# Binder swaps against a GIY-YIG domain-containing protein

The target is a GIY-YIG domain-containing protein from Pseudomonadota: MGAWPEPGQWCLYLIECANGAWYAGITNHLRRRYDAHASGRGARYTRANPPSRLVGWRPFADRASASRAEAAIKKLDRSRKLRFLELPENRGAPTGNPT

The starting minibinder is: MSFYEALEKLKSDPNKKEFAERVERIVERFQRALAAGKSDELEEEMIDEMSDLVDFYNEKPGKVDDLAYEAYSLALDKVFDNQ

Structure prediction before any mutation:
Amino acid sequence: MGAWPEPGQWCLYLIECANGAWYAGITNHLRRRYDAHASGRGARYTRANPPSRLVGWRPFADRASASRAEAAIKKLDRSRKLRFLELPENRGAPTGNPT
Amino acid sequence: MSFYEALEKLKSDPNKKEFAERVERIVERFQRALAAGKSDELEEEMIDEMSDLVDFYNEKPGKVDDLAYEAYSLALDKVFDNQ
Repeated sequence: MGAWPEPGQWCLYLIECANGAWYAGITNHLRRRYDAHASGRGARYTRANPPSRLVGWRPFADRASASRAEAAIKKLDRSRKLRFLELPENRGAPTGNPT
Repeated sequence: MSFYEALEKLKSDPNKKEFAERVERIVERFQRALAAGKSDELEEEMIDEMSDLVDFYNEKPGKVDDLAYEAYSLALDKVFDNQ
């Protein structure tokens, strides 16, 4: 994982919790959101199951597209969730959509 | 679909009525907080509360309520794009 997205950049993220489960969410400030989860000030689920690592994240143009992606990733089983974050549109895909 | 149309559809389902009522209360609370000038972290806080609520309805794999996610997105728009 390279640099954090700039504040204001909408993204979908996936964290692995201490119980081994994966938690998906969206944010426009990923570093702050992850720190909130890690400090127990985030979501109720992650208070009960603290994060162990950031699996990855994927940028989106706006809140609505990030929200649709959250719904999409939550429909996927674990292997497809991993693939969803590793597509060319993922953080580590420098040659994604040419537009 | 409007925020109010999405809420109306959710309320018509007994299993989703509580979710819709909680969304309404969250929207009202964050509208008041925004009017009071607490803007720096409010969007993150609301996303946190909405994400928890939606995750409660969709804890099981493959059970995703598209209308609930639409309401989630519309709720954030209602609070933060009404400015």

All structures and effects described here come from a structural model, so they are plausible predictions that no measurement has confirmed.

## Helices 3 and 4 and their neighboring loops

What happens when the binder takes Y69→M and Y72→L, both in helix 4?

Predicted affinity falls, and the starting design stays. Y69 lies against target E70, A71 and K74 and hydrogen-bonds to K74, whereas methionine keeps only A71. Leucine loses Y72's hydrogen bond to target E70. Either tyrosine's lost reach and hydroxyl could explain the drop.

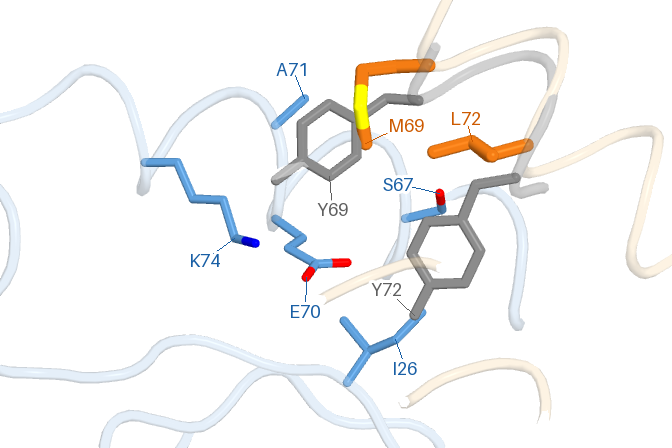
Y69→M and Y72→L are shown near target E70, A71 and K74, with old side chains in gray, new ones in orange and target residues in blue. Each close-up shows one of several predicted models, with close polar atoms joined by dashes; the text goes by what most predictions agree on, which may be fewer bonds.

How does the starting design respond to F56→E and P61→L in helix 3?

Predicted binding is improved, making this the best design so far. Neither original residue has a lasting target contact, nor does L61, and E56 only grazes target R44. Binder S51 shifts its hydrogen bond from target Y23 to E70. An acid near R44 may help, but the contacts do not clearly explain the gain.

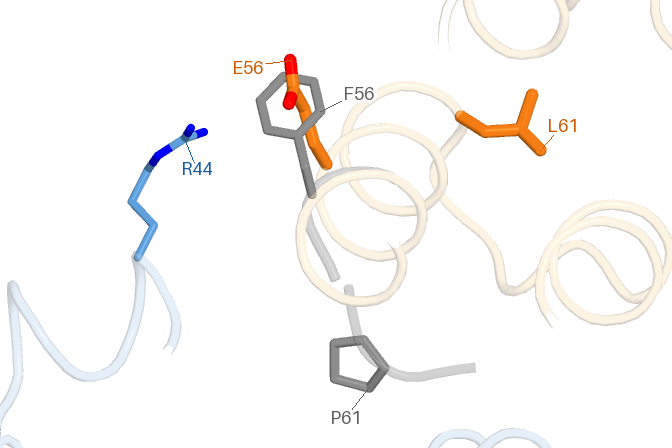
F56→E and P61→L are shown with target R44.

What comes of E43→L in helix 3, Y72→Q in helix 4 and D81→L in the tail?

Predicted binding is about unchanged, and the swaps are dropped. L43 still rests on target W10, but the salt bridges from E43 and D81 to target R63 disappear. Q72 only brushes the target, losing the hydrogen bond to its E70. New packing elsewhere, by binder D48 on target G42 and binder V64 on target A71, may compensate.

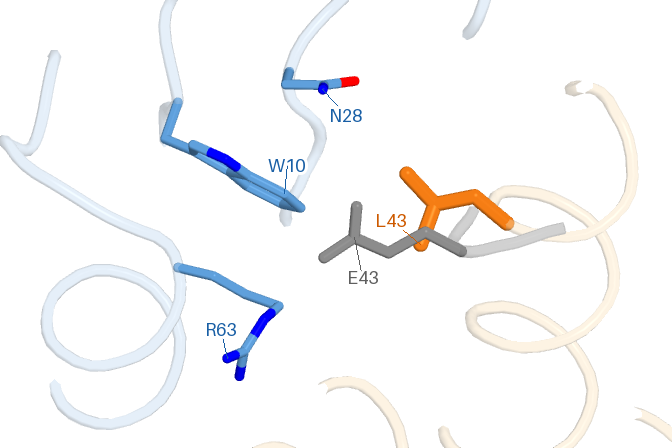
E43→L is shown with target W10, N28 and R63.

How does a variant with E44→S in helix 3 and Y72→R in helix 4 fare?

Predicted affinity holds roughly level, so it is not kept. R72 touches target I26, hydrogen-bonds to S67 and forms a salt bridge with E70. Serine trades E44's bonds to target T27 and R33 for a hydrogen bond to R32. A gain at one position may cancel a loss at the other.

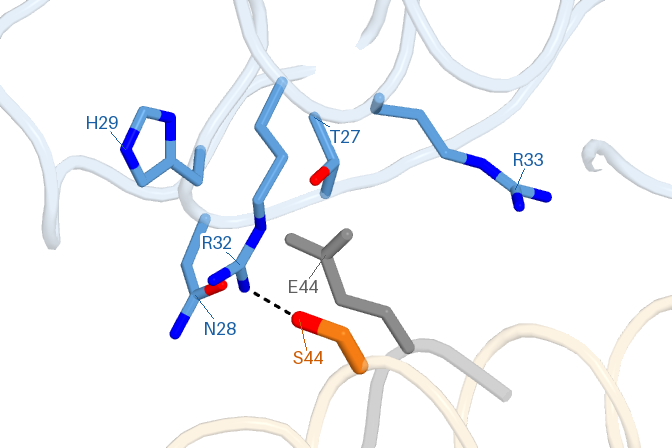
E44→S is shown with target T27, R32 and R33.

What if Y72→R is paired with D77→S, also in helix 4?

Predicted affinity rises, and both swaps carry forward. R72 again engages target I26, S67 and E70, its positive charge complementing the glutamate. S77 replaces a salt bridge to target R63 with a hydrogen bond. Keeping binder E44 may let the arginine's benefit show, though S77 could also contribute.

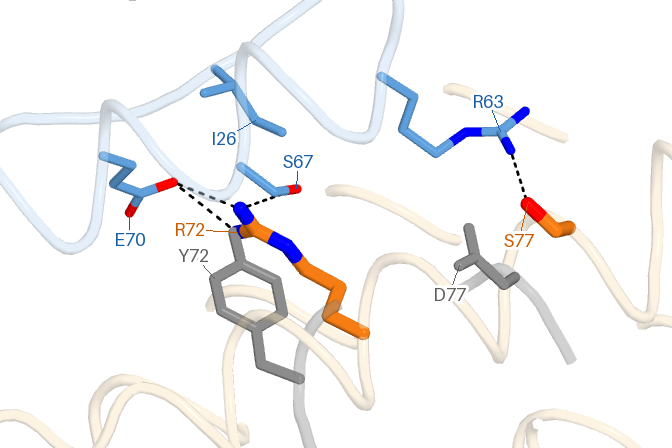
Y72→R and D77→S are shown with target I26, R63, S67 and E70.

What do D55→F in helix 3 and Y69→N in helix 4 do?

They are predicted to weaken binding greatly and are discarded. F55 meets target Y45 but gives up D55's salt bridge to target K74. The short N69 holds none of the tyrosine's contacts, and binder V64 leaves target K74 and K75. Stripping K74 of these partners is a likely cause.

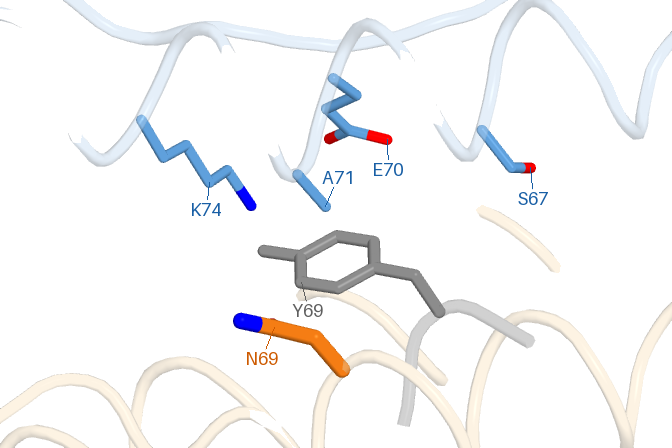
Y69→N is shown with target E70, A71 and K74.

What follows from E41→R, in the loop before helix 3, with S77→T in helix 4?

Predicted binding is much the same, and neither swap stays. R41 still lies against target R32, although a salt bridge becomes a meeting of like charges, which suggests that this bridge matters little. Threonine, carrying a hydroxyl like serine, keeps the hydrogen bond to target R63.

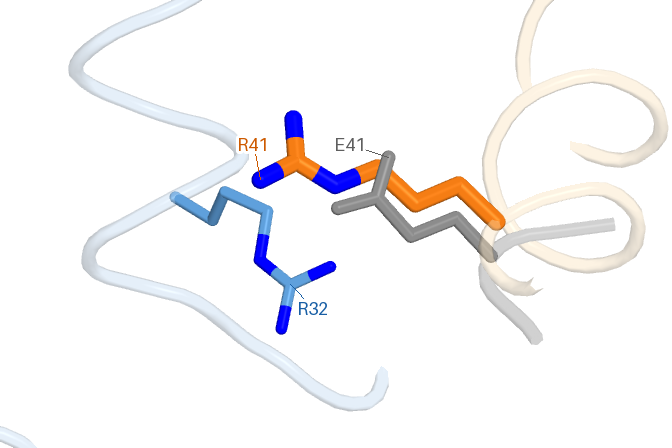
E41→R is shown with target R32.

How do the loop swaps S39→K and D65→S fare with S73→V in helix 4?

This variant is a better predicted binder and becomes the best design so far. Where S73 only skims the target, valine settles against its A64 and R68. Binder E70 gains a salt bridge to target R68, while binder S77 loses its bond to target R63. Neither loop position has a lasting contact, so valine's nonpolar packing is the likeliest explanation, though it is not tested alone.

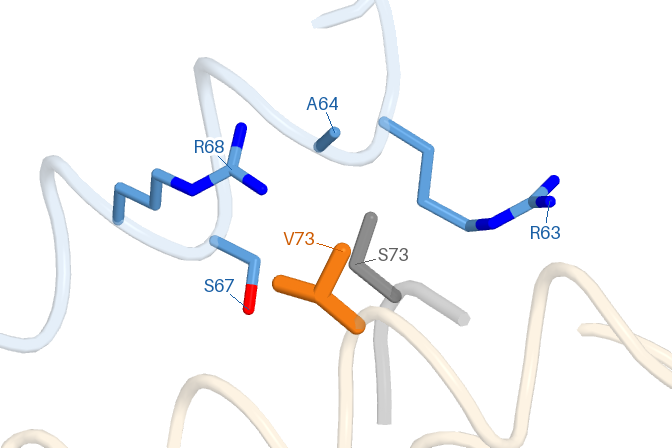
S73→V is shown with target R63, A64, S67 and R68.

## Helix 2 and other positions behind the interface

What is the effect of E28→K and A36→H in helix 2?

Predicted affinity hardly moves, and the swaps are left behind. Neither position engages the target before or after, which fits the indifference even to a charge reversal.

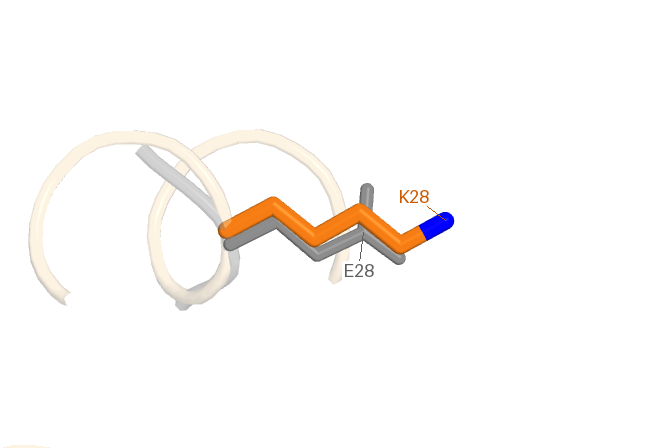
E28→K is shown, with no target residue close enough to draw.

What about V23→A and R25→K in the same helix?

Predicted binding is reduced, so the variant is dropped. The contacts do not explain this: neither position holds the target, and binder E56 even gains a salt bridge to target R44. The smaller alanine may support the binder's own fold less well.

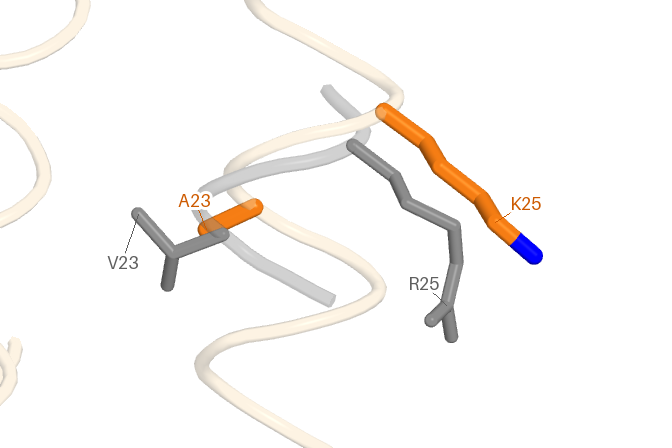
V23→A and R25→K are shown, with no target residue nearby.

How does the design respond to K16→Y in a loop and Q31→E in helix 2?

Predicted binding is essentially unchanged, and neither is kept. Both positions stay off the target. Binder E44 loses its bonds to target T27 and R33 at no evident cost, a reason not to overrate them.

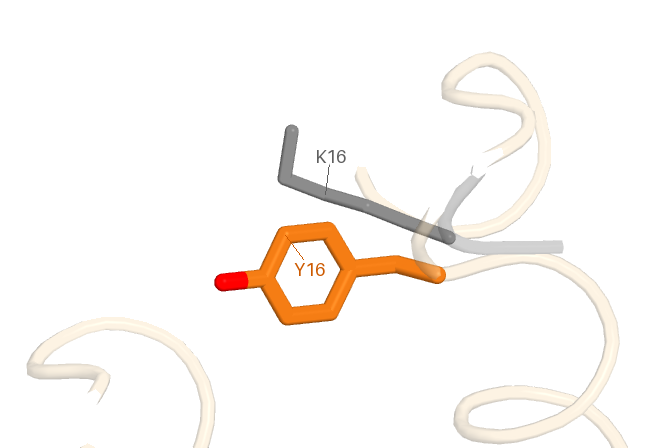
K16→Y is shown, with no target residue in range.

What happens with E28→K and A35→K in helix 2, plus V54→I in helix 3?

The variant is about an equal predicted binder and is set aside. None of these residues, old or new, has a lasting target contact, and binder E44's hydrogen bond to target T27 again lapses without apparent harm.

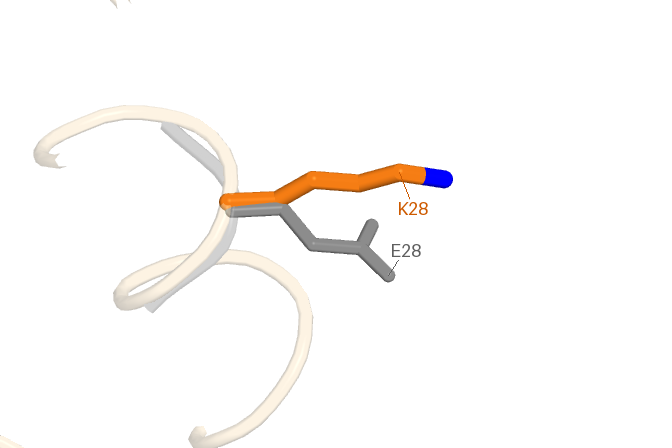
E28→K is shown, with no target residue nearby.

And if A35→K comes with K38→N in the following loop?

Predicted affinity stays about level, and the best design so far stands. These positions also make no stable target contact, so moving a positive charge between them plausibly matters little.

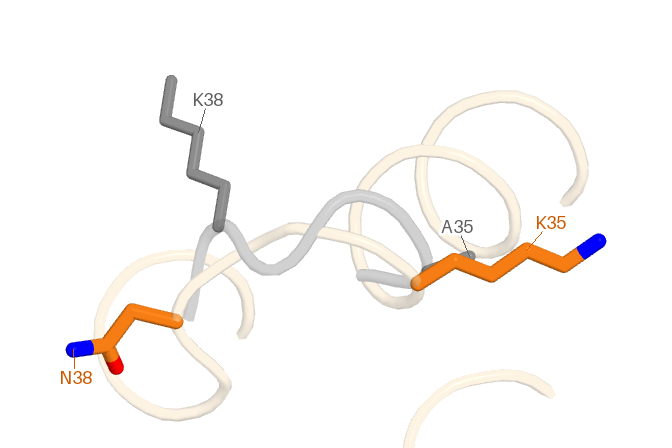
A35→K and K38→N are shown, with no target residue in range.

## The binding face of helices 3 and 4

What results from Y69→F, E70→A and V73→A in the binder's helix 4?

Predicted affinity falls sharply, and the swaps are rejected. F69 touches target A71 and K74 but lacks the hydroxyl to hydrogen-bond with K74. A70 loses the salt bridge to target R68, and A73 no longer rests on target A64 and R68. The damage cannot be assigned to any one swap.

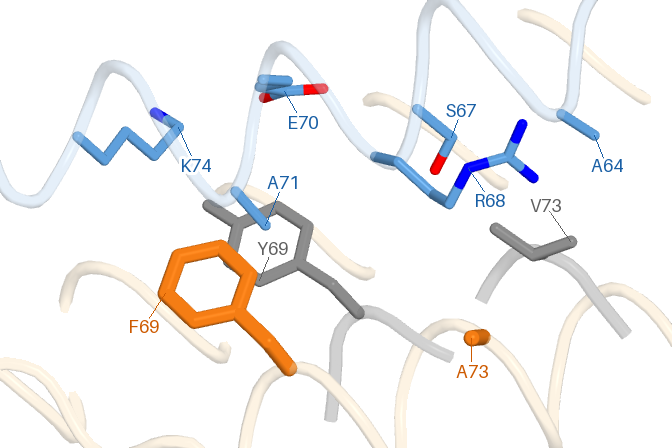
Y69→F and V73→A are shown with target A64, R68, A71 and K74.

How do R72→W and L76→V, also in helix 4, fare?

They make a far poorer predicted binder and are not kept. Tryptophan spreads over target W10, I26, R63 and S67 but forfeits arginine's hydrogen bond to S67 and salt bridge to target E70. V76 still touches target R63. Binder E43 leaves target W10, and binder E44 leaves target T27 and R33. Added bulk seems a poor substitute for matched charge, though the shorter valine may share the blame.

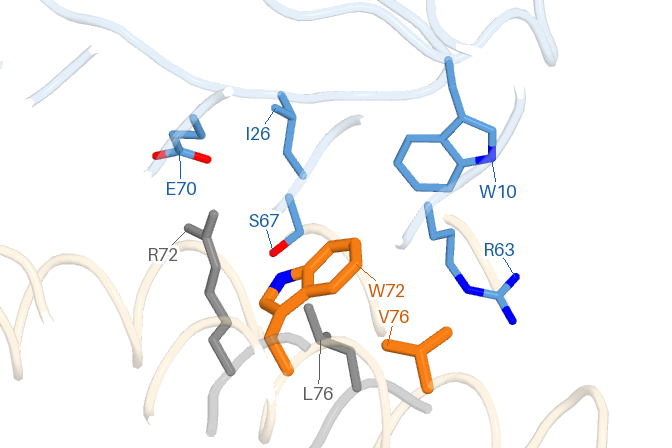
R72→W and L76→V are shown with target W10, I26, R63, S67 and E70.

What do Y69→K and L76→I do in that helix?

Predicted binding is greatly reduced, so both are dropped. Lysine loses the tyrosine's contacts and puts a positive charge beside target K75, where repulsion is likely. Binder V64 also slips off target K74. I76 stays against target R63, although its different branching could carry a cost too.

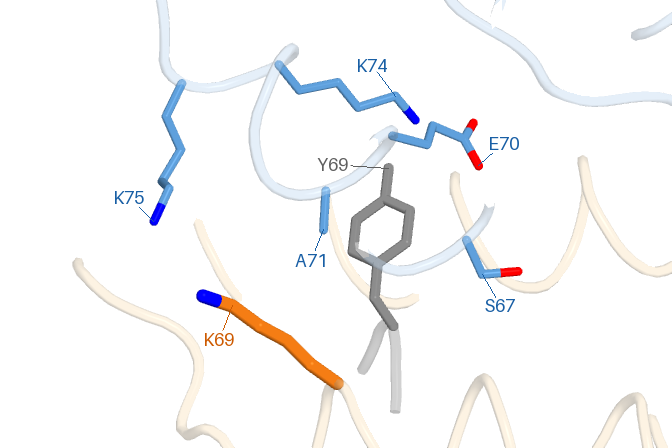
Y69→K is shown with target E70, A71, K74 and K75.

What comes of D52→E in helix 3 with D81→A in the tail?

The pair is predicted to weaken binding and is discarded. E52 keeps aspartate's packing and hydrogen bond to the backbone of target R44, and adds a salt bridge to it, as does binder E56. A81 holds target R63 by a backbone hydrogen bond instead of a salt bridge, and binder E44 loses target T27 and R33. Similar losses are tolerated in earlier variants, so the cause is uncertain.

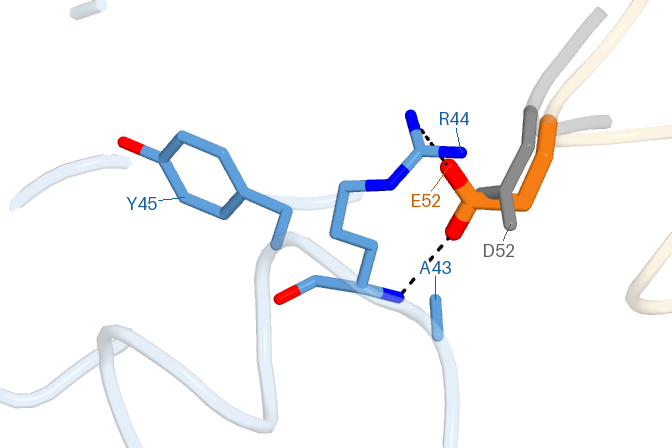
D52→E is shown with target A43, R44 and Y45.

What happens with D40→Q in a loop, D48→T in helix 3 and Y69→L in helix 4?

Predicted affinity falls, and the best design so far stays. Position 40 remains off the target, while T48 turns a salt bridge with target R33 into a hydrogen bond. Leucine touches target A71 and K75 but cannot hydrogen-bond to K74. Binder E70 and R72 also lose their bonds to target R68 and S67, respectively. Poorer polar pairing across both helices may be responsible.

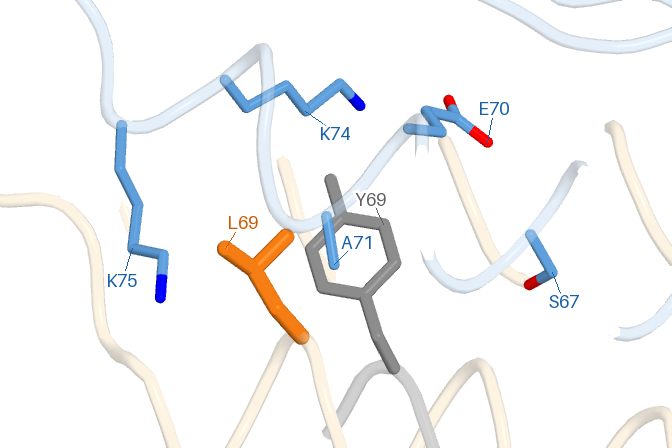
Y69→L is shown with target E70, A71, K74 and K75.

## The whole interface

The best design overall, a far better predicted binder than the start, carries S39→K, F56→E, P61→L, D65→S, Y72→R, S73→V and D77→S: MSFYEALEKLKSDPNKKEFAERVERIVERFQRALAAGKKDELEEEMIDEMSDLVDEYNEKLGKVSDLAYEARVLALSKVFDNQ

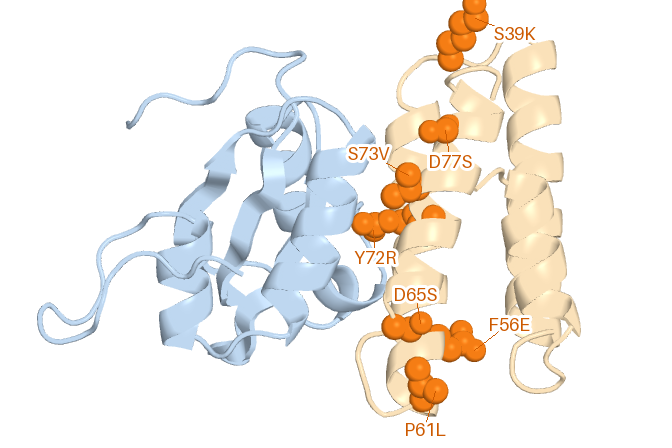
The final complex is shown with the target in pale blue, the binder in pale orange and the side chains that differ from the start as orange spheres.

The predictions favor a largely acidic binder face against this arginine- and lysine-rich site. Binder E43 and D81 pair with target R63, E44 and D48 with target R33, D55 with target K74, D66 with target K75, and E70 with target R68, while D52 holds the backbone of target R44. The exception is binder position 72, where arginine suits the target's own E70 and S67.

Among these charges, the favored design places binder I47 on target W10, V64 on target A71, K74 and K75, V73 on target A64 and R68, and L76 on target R63. At binder position 69 the predictions favor tyrosine, which offers both a ring for packing and a hydroxyl for target K74. Every variant replacing it is a poorer predicted binder, though each includes other swaps.

With the same caution, the predictions argue against leaving target K74 without partners, putting lysine beside target K75, using tryptophan at binder position 72, shrinking binder V73 or replacing binder L76. Most swaps in the binder's helix 2 change little, but the variant with V23→A and R25→K warns that residues away from the target can still matter.